# Side-chain swaps in an antibody Fv against a DUF4286 family protein

Target, a DUF4286 family protein from a Chitinophagaceae bacterium (residues unprefixed): MIVYNITMQVSWAVHVAWRQWLADEYLPAILATGLFTHYQLVRVMEVDEEEGATYAMQLYSSDIQTFREFRNSHLPGLQNIERNLWGDNVFSFNSLMEVIN

Starting Fv (heavy chain H: and light chain L:, each numbered sequentially): VH: DVQLKQSGSSLVQPSQSLSVTCTVSGFSLTDYRVHWVRQSPGKGLEWLGVILLYPLAVYNAAFISRLSITKDNSKSQVFFKMNSLQARDTAIYYCARGQNPGAPFDPLKYWGQGTSVTVSS VL: DIQVTQTPSSLSASLGGKVTITCKTSQDIYDNLAWYQHKPGKGPRLLIHYASNLEPGIPSRFSGSGSGRDYSFSISNLEPEDIATYYCLQFYIDATFGGGTKLEIK

Folding the sequences together gives this model.
């Protein structure tokens, strides 16, 4: 089981609109690929929130090849949408992890 | 059945605006994105932009300064507006829908009938 | 921006013959390429999606192939109804049509 974690730092200026977009656009687009079996969306606590809030979206895929299909075929288009809409108001970084238990 | 029906043809004077309404049926605008494409004698088919499930649009960079795409989900209507038209903007304008509901960029399978726009020189 | 170079810009061929059109992209698009037929007075018609998959109802004499940055489209056993302009569309990061290929049958 592979976990693809996307951490997103979202400025307060776009926070309300971004939350709605995440729910109505971004998550549905990711899940419609059929490449993830489970997800969690969490808010990151105990961090500096002067500039905005920090969220993490954890996407579970069955194996590394299923994740690589997402990364190669779907992720760049989704990242282009995100960059077009939010620019420097949203900063994202990610990590790829394996479930140990 | 999936249908996209566009408002009728226009004759436009230079520097004026074009407005086209695309009315959709057989699917919901909360499930599918609608794209705009034009066909001109000089450049053939050009992709212009897409209105997303969330009601914001992504535009072709060449048109972003004068193009606005909006929608009303409850009326099943997409609104295309382009400002500052010139002779080079004479074209047939199409709304189109992709094949898959989740994909922001997808093969465009269903097309409106087209709206012929002539900009007088 | 992904640039798409479609060649040739025009073609002339005989009935029953075969033609091939190519699209080259400025970067790998992972088979996110479609082929369209466009005739005057009609909307564009999707022929092939994801580089090689024939749309339902499209005759098998139409075919697509390629990968990476290099894609090809072929029509075999040319018929009079195939007179049209053909376009590729890349839909990987954004959307870009090729410049088109006008097909005439002599």

All structures and binding outcomes described here were predicted by computation, and none was measured.

## Step 1. H:L53F

The swap H:L53F, in CDR-H2, was predicted to bind far worse than the starting design. The leucine had rested against target E25 and formed a backbone hydrogen bond to it, whereas the phenylalanine variant could not be placed reliably on the target. A rigid aromatic ring may have been too bulky for this position. The starting design remained the running best.

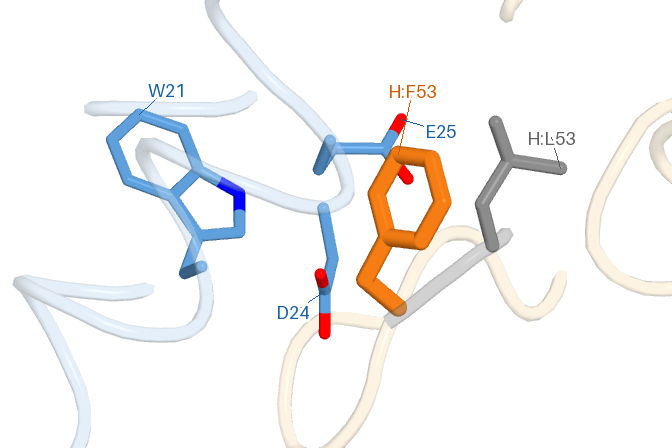
H:L53F overlaid on the earlier design's pose near W21, D24 and E25, with the old side chain gray, the new one orange and target residues blue. Only one of the repeated predictions is pictured each time, with dashes for its possible hydrogen bonds; the discussion ignores those that don't recur across predictions.

## Step 2. H:Y54K, H:P55R and H:F105W

Combining H:Y54K and H:P55R in CDR-H2 with H:F105W in CDR-H3 was expected to help. H:Y54 had lain against Q20, W21 and D24 and made a backbone hydrogen bond to E25. The lysine kept only the contact with D24, whose negative charge complemented its own. Neither proline nor arginine at H:55 engaged the target steadily.

H:W105 retained the phenylalanine's contact with I81, reached G77 and hydrogen-bonded to its backbone, plausibly through the indole NH that phenylalanine lacks. Elsewhere, H:L56 gained W21 and W86, H:V58 gained L85, and H:L52 lost I81. The benefit could not be assigned to one swap, and all three were carried forward in the new running best.

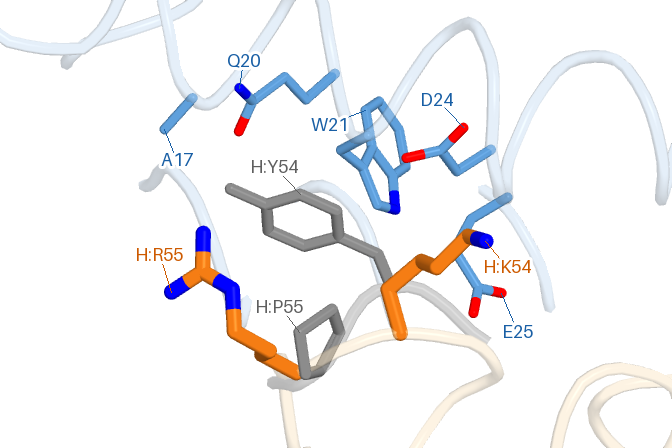
H:Y54K and H:P55R with target residues A17, Q20, W21, D24 and E25.

## Step 3. H:R33Y, H:W105Y and L:I93H

A variant with H:R33Y in CDR-H1, H:W105Y in CDR-H3 and L:I93H in CDR-L3 was expected to be a much weaker binder than the running best. Beforehand, H:R33 had formed a salt bridge with E25, H:W105 had engaged G77 and I81, and L:I93 had sat against P76 and N80. No dependable complex emerged afterward. With three contact sites altered together, the loss could not be traced to any one of them, and the set was dropped.

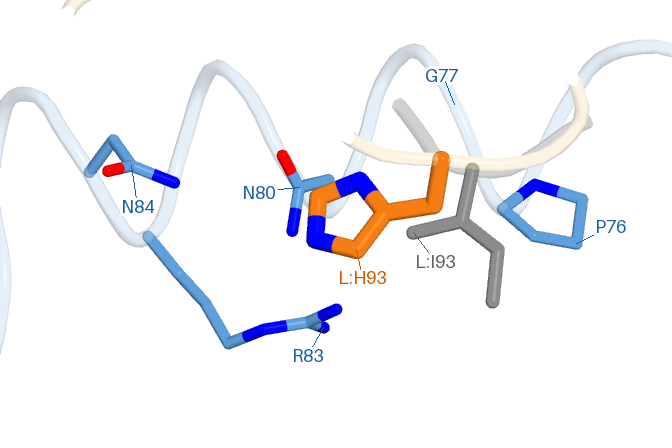
L:I93H superimposed on the earlier design's pose, beside target P76, G77, N80, R83 and N84.

## Step 4. L:Y92T and L:I93L

The adjacent CDR-L3 swaps L:Y92T and L:I93L were expected to hurt severely. L:Y92 had covered N72, S73 and P76 and hydrogen-bonded to the N72 backbone, while L:I93 had met P76 and N80. The variant's position on the target was uncertain. Threonine may have been too short and polar for this helical surface, or leucine's different branching may have fitted poorly at L:93. Neither swap was kept.

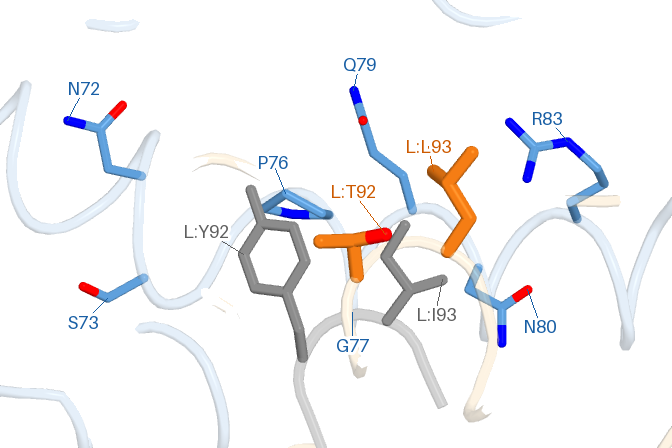
L:Y92T and L:I93L with nearby target residues, including N72, S73, P76 and N80.

## Step 5. H:L53V, H:A57V and L:Y92R

With H:L53V and H:A57V in CDR-H2 and L:Y92R in CDR-L3, the Fv was predicted to bind far worse. In the running best, H:L53 had contacted E25, H:A57 had only grazed L85, and L:Y92 had spanned N72, S73 and P76. The new side chains could not be assessed because no credible binding mode was found. Two β-branched valines might have strained the heavy-chain loop, or a charge might have been unwelcome near P76. All three swaps were discarded.

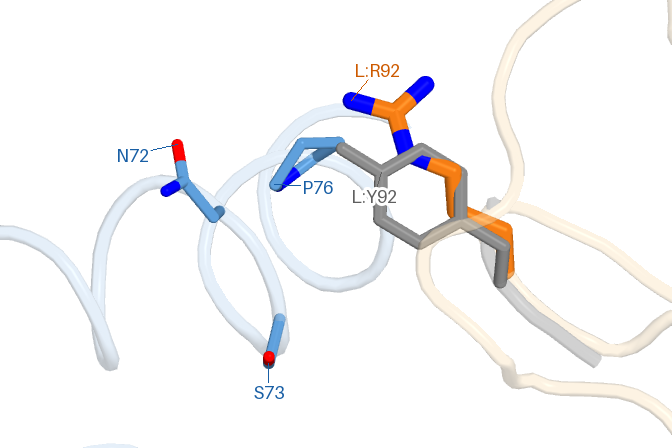
L:Y92R overlaid on the earlier design's pose, with target N72, S73 and P76.

## Step 6. H:V58D

The single CDR-H2 swap H:V58D was expected to hurt. Valine had fitted against I81, N84 and L85. Aspartate stayed in contact with N84 and added a hydrogen bond to it, but lost both hydrophobic partners. The polar bond apparently did not compensate for the lost packing and the cost of placing a charge beside a largely nonpolar patch. Valine was retained.

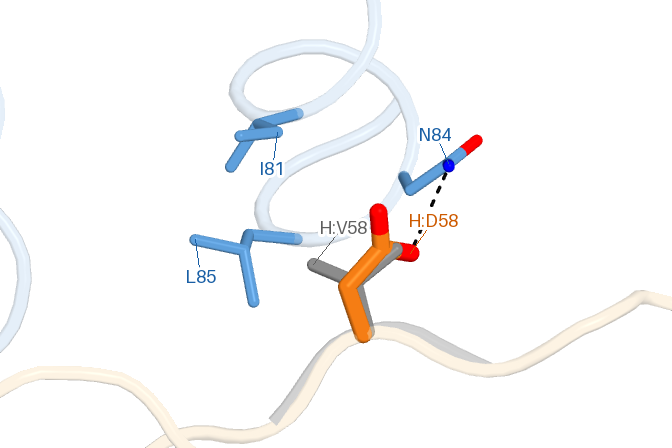
H:V58D with target residues I81, N84 and L85.

## Step 7. H:A103L

The CDR-H3 variant H:A103L was predicted to bind about as well as the running best. Alanine had made no consistent contact, and the longer leucine reached target T33. That extra contact seemed to add little, perhaps because it lay outside the main binding patch. The swap was not adopted.

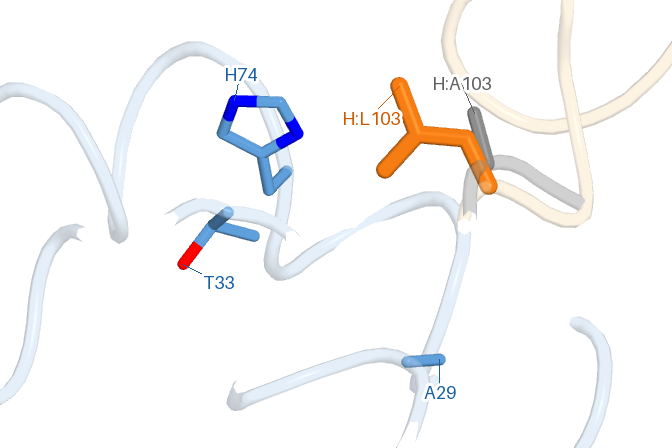
H:A103L with target residues A29, T33 and H74.

## Step 8. H:L52Y

Introducing H:L52Y into CDR-H2 was expected to give a much weaker binder. Leucine had lain against E25, and with tyrosine the Fv had no well-defined placement. Since this was the only swap, the position appeared intolerant of a large, polar-tipped ring, possibly for lack of room beside the helix bearing E25. The running best kept its leucine.

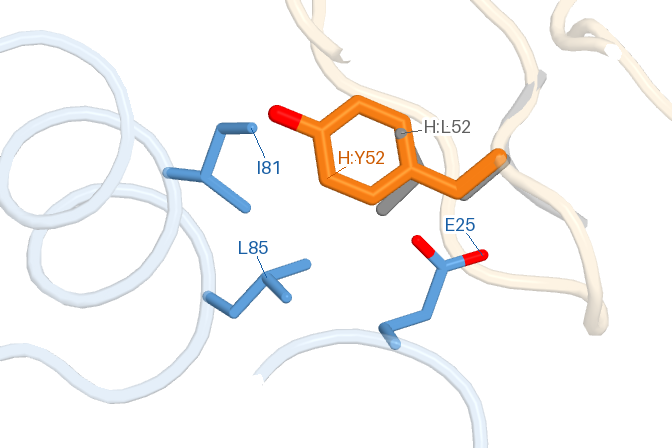
H:L52Y superimposed on the earlier design's pose, near target E25, I81 and L85.

## Step 9. L:Y92L

The Fv carrying L:Y92L in CDR-L3 was predicted to bind better. Leucine gave up the tyrosine's packing and hydrogen bond at N72 but preserved the contacts with S73 and P76, and its backbone formed a hydrogen bond with the backbone of G77.

A medium-sized nonpolar side chain may have let the loop settle against the helix while still covering P76. That reading was compatible with the poor results for threonine and arginine here, although both had come with other swaps. L:Y92L joined the running best.

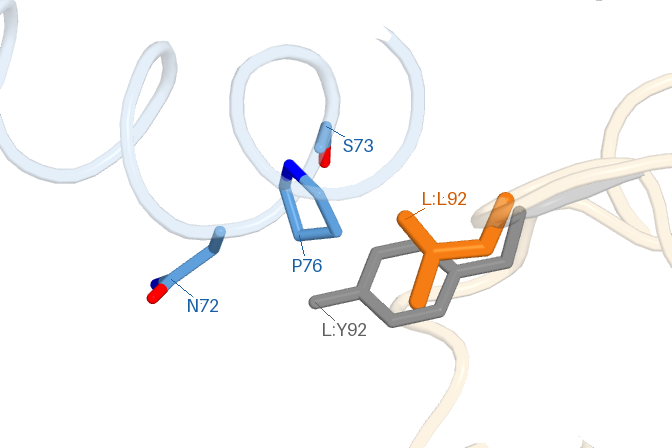
L:Y92L with target residues N72, S73 and P76.

## Step 10. H:L56W and L:D94N

Pairing H:L56W in CDR-H2 with L:D94N in CDR-L3 was expected to make little difference. H:L56 had contacted W21, L85 and W86. Tryptophan kept W21 and L85, lost W86 and extended to Q20 and E25. L:N94 hydrogen-bonded to N80, which the aspartate had only brushed.

H:R55 also gained a hydrogen bond to Q20, but H:V58 lost L85 and L:I93 lost its backbone hydrogen bond to N80. These gains and losses may have cancelled, and the pair was not carried forward.

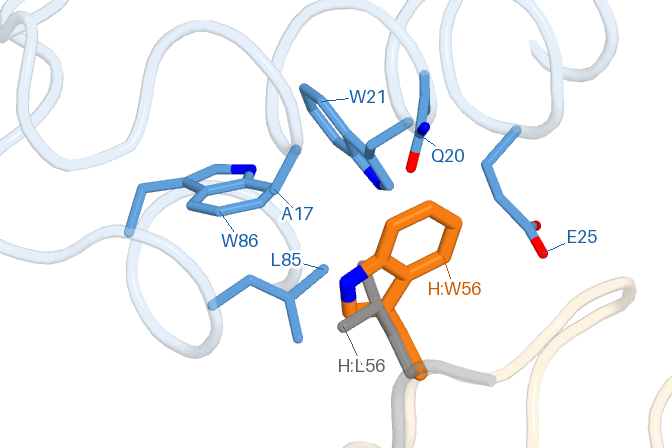
H:L56W with target residues A17, Q20, W21, E25, L85 and W86.

## Step 11. H:Y59H and L:I93F

The combination of H:Y59H in CDR-H2 and L:I93F in CDR-L3 was predicted to bind worse. H:Y59 had made marginal contact with N84, and histidine found no steady partner. At L:93, phenylalanine preserved the backbone hydrogen bond to N80 but leaned on P76, whereas isoleucine had packed against N80. Looser contact along the N80 and N84 face of the helix could have accounted for the decline, though the two effects were not separated. Both swaps were dropped.

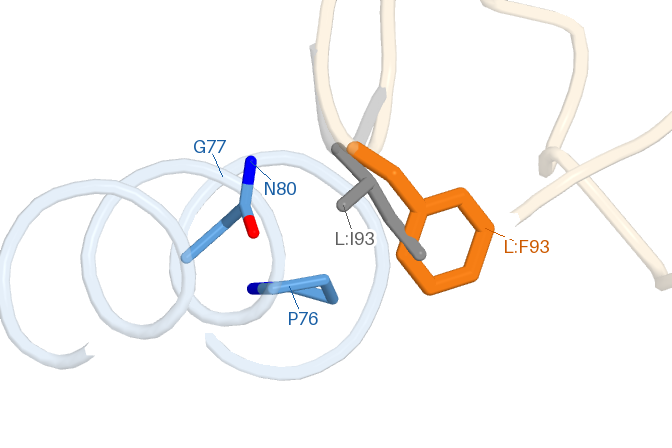
L:I93F with target residues P76, G77 and N80.

## Step 12. H:L56W, H:G98P and H:N100R

H:L56W together with the CDR-H3 swaps H:G98P and H:N100R was expected neither to help nor to hurt. Tryptophan again traded W86 for Q20 and E25 while holding W21 and L85. As before, H:R55 bonded to Q20 and H:V58 lost L85. H:98 had no stable target contact as glycine or proline, and arginine at H:100 merely skimmed target H74, where asparagine had lacked a steady partner. The CDR-H3 swaps thus added almost no interface, and the running best was unchanged.

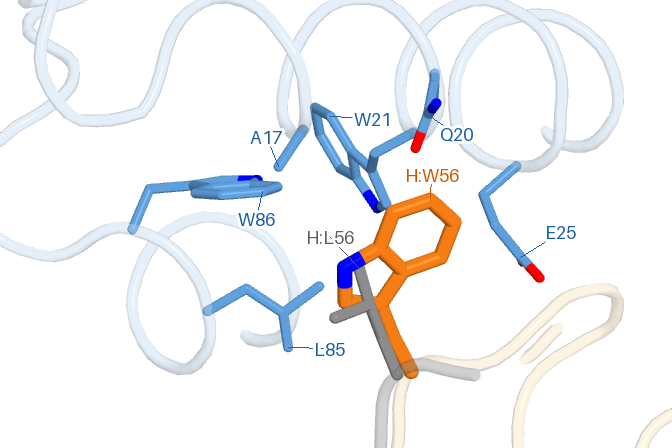
H:L56W shown among target A17, Q20, W21, E25, L85 and W86.

## Step 13. H:V58D and H:K109A

A variant with H:V58D in CDR-H2 and H:K109A in CDR-H3 was expected to be a far weaker binder. H:V58 had covered I81, N84 and L85, while H:K109 had made no lasting target contact. The variant yielded no trustworthy complex.

Aspartate probably carried the same penalty as in step 6. The larger drop might have reflected an indirect role for the lysine or the changed running best, but the contacts did not explain it. Neither swap was retained.

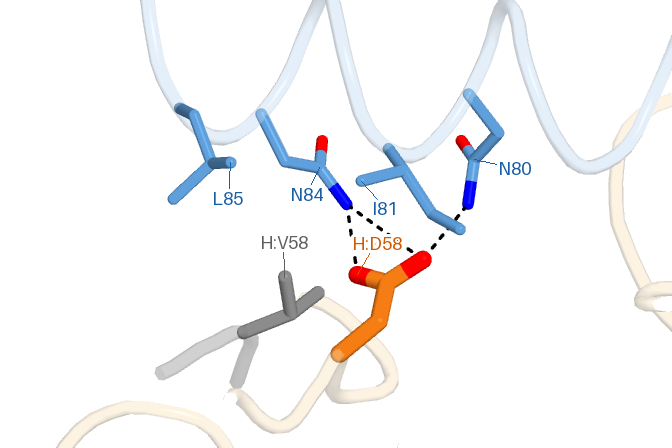
H:V58D with target residues N80, I81, N84 and L85.

## Step 14. H:R33Y and H:L56W

With H:R33Y in CDR-H1 and H:L56W in CDR-H2, the Fv was predicted to bind better. The arginine's salt bridge to E25 disappeared, and tyrosine made only glancing contact with E25 and A29. H:W56 lay across Q20, W21, E25 and L85, in place of the leucine's W21, L85 and W86. H:L52 regained I81 and H:R55 hydrogen-bonded to Q20, while H:L53 stopped packing against E25 and H:V58 lost L85.

Because H:L56W had brought no net gain with other partners, the tyrosine may have contributed, perhaps by accommodating the tryptophan around E25 better than arginine did. Neither swap was tested alone, but the salt bridge was dispensable in this combination. Both entered the running best.

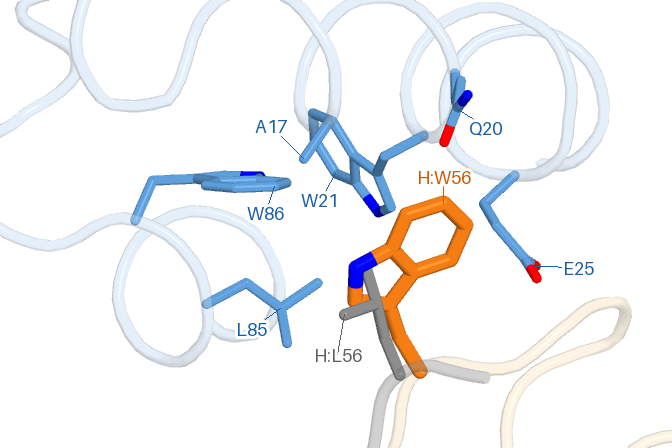
H:L56W alongside target A17, Q20, W21, E25, L85 and W86.

## Step 15. H:L52I, H:R55K and L:Y30F

The swaps H:L52I and H:R55K in CDR-H2 and L:Y30F in CDR-L1 were expected to hurt greatly. H:L52 had bridged E25 and I81, H:R55 had hydrogen-bonded to Q20, and L:Y30 had rested on N72. Although each swap was chemically conservative, the variant could not be positioned with any certainty. Altered branching at H:52, the missing guanidinium at H:55 or the missing hydroxyl at L:30 could each have mattered. None was kept.

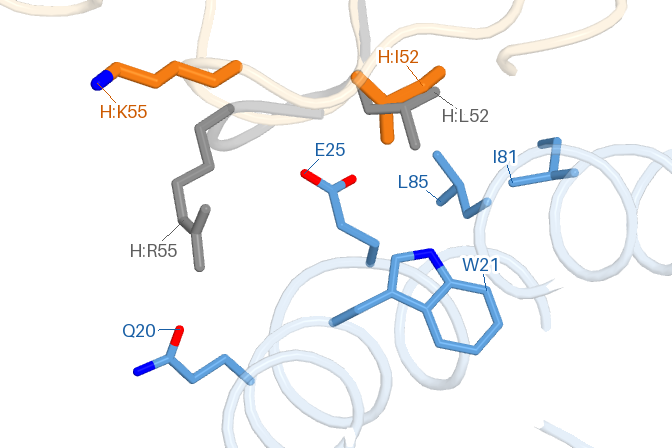
H:L52I and H:R55K overlaid on the earlier design's pose, with target Q20, W21, E25, I81 and L85.

## Final design and target preferences

The best design overall came from step 14 and carried H:R33Y, H:Y54K, H:P55R, H:L56W, H:F105W and L:Y92L. It was predicted to bind far better than the starting Fv, with a confidently modelled interface.

Final Fv: VH: DVQLKQSGSSLVQPSQSLSVTCTVSGFSLTDYYVHWVRQSPGKGLEWLGVILLKRWAVYNAAFISRLSITKDNSKSQVFFKMNSLQARDTAIYYCARGQNPGAPWDPLKYWGQGTSVTVSS VL: DIQVTQTPSSLSASLGGKVTITCKTSQDIYDNLAWYQHKPGKGPRLLIHYASNLEPGIPSRFSGSGSGRDYSFSISNLEPEDIATYYCLQFLIDATFGGGTKLEIK

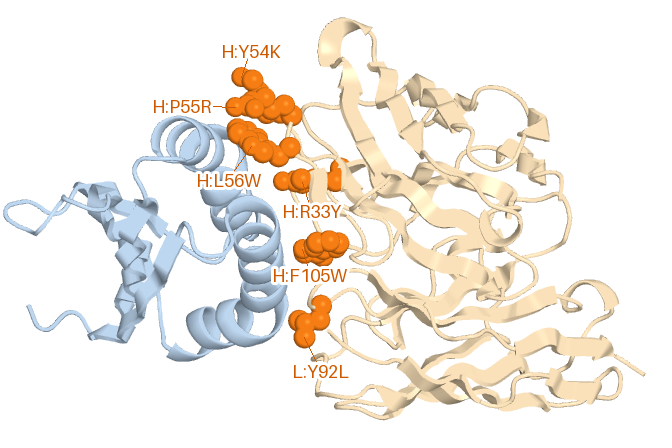
The whole final complex, with the target pale blue, the binder pale orange and side chains that differ from the start as orange spheres.

The predictions favored a binder that laid nonpolar side chains across the target's helices and supplemented them with hydrogen bonds, several involving backbone atoms. CDR-H2 carried much of the interface. The favored arrangement had leucine at H:52 between E25 and I81, leucine at H:53 with a backbone bond to E25, and a small hydrophobic residue at H:58 against I81 and N84. H:56 accepted leucine or tryptophan over W21 and L85, with tryptophan favored when paired with H:Y33. Basic residues supplied polar contacts, H:K54 forming a salt bridge with D24 and H:R55 a hydrogen bond to Q20, although neither was assessed alone.

Along the stretch from N72 to I81, the favored design placed H:P104 and H:W105 on I81, with the tryptophan also bonding to the G77 backbone. The light chain contributed tyrosine at L:30 against N72, a medium-sized aliphatic residue at L:92 against S73 and P76, and isoleucine at L:93 against P76 and N80.

The clearest changes to avoid, each predicted to hurt on its own, were tyrosine at H:52, phenylalanine at H:53 and aspartate at H:58. Threonine or arginine at L:92 and all replacements tried for L:I93 were also disfavored, but only in combinations. Reaching out to target T33 or H74 brought no predicted gain.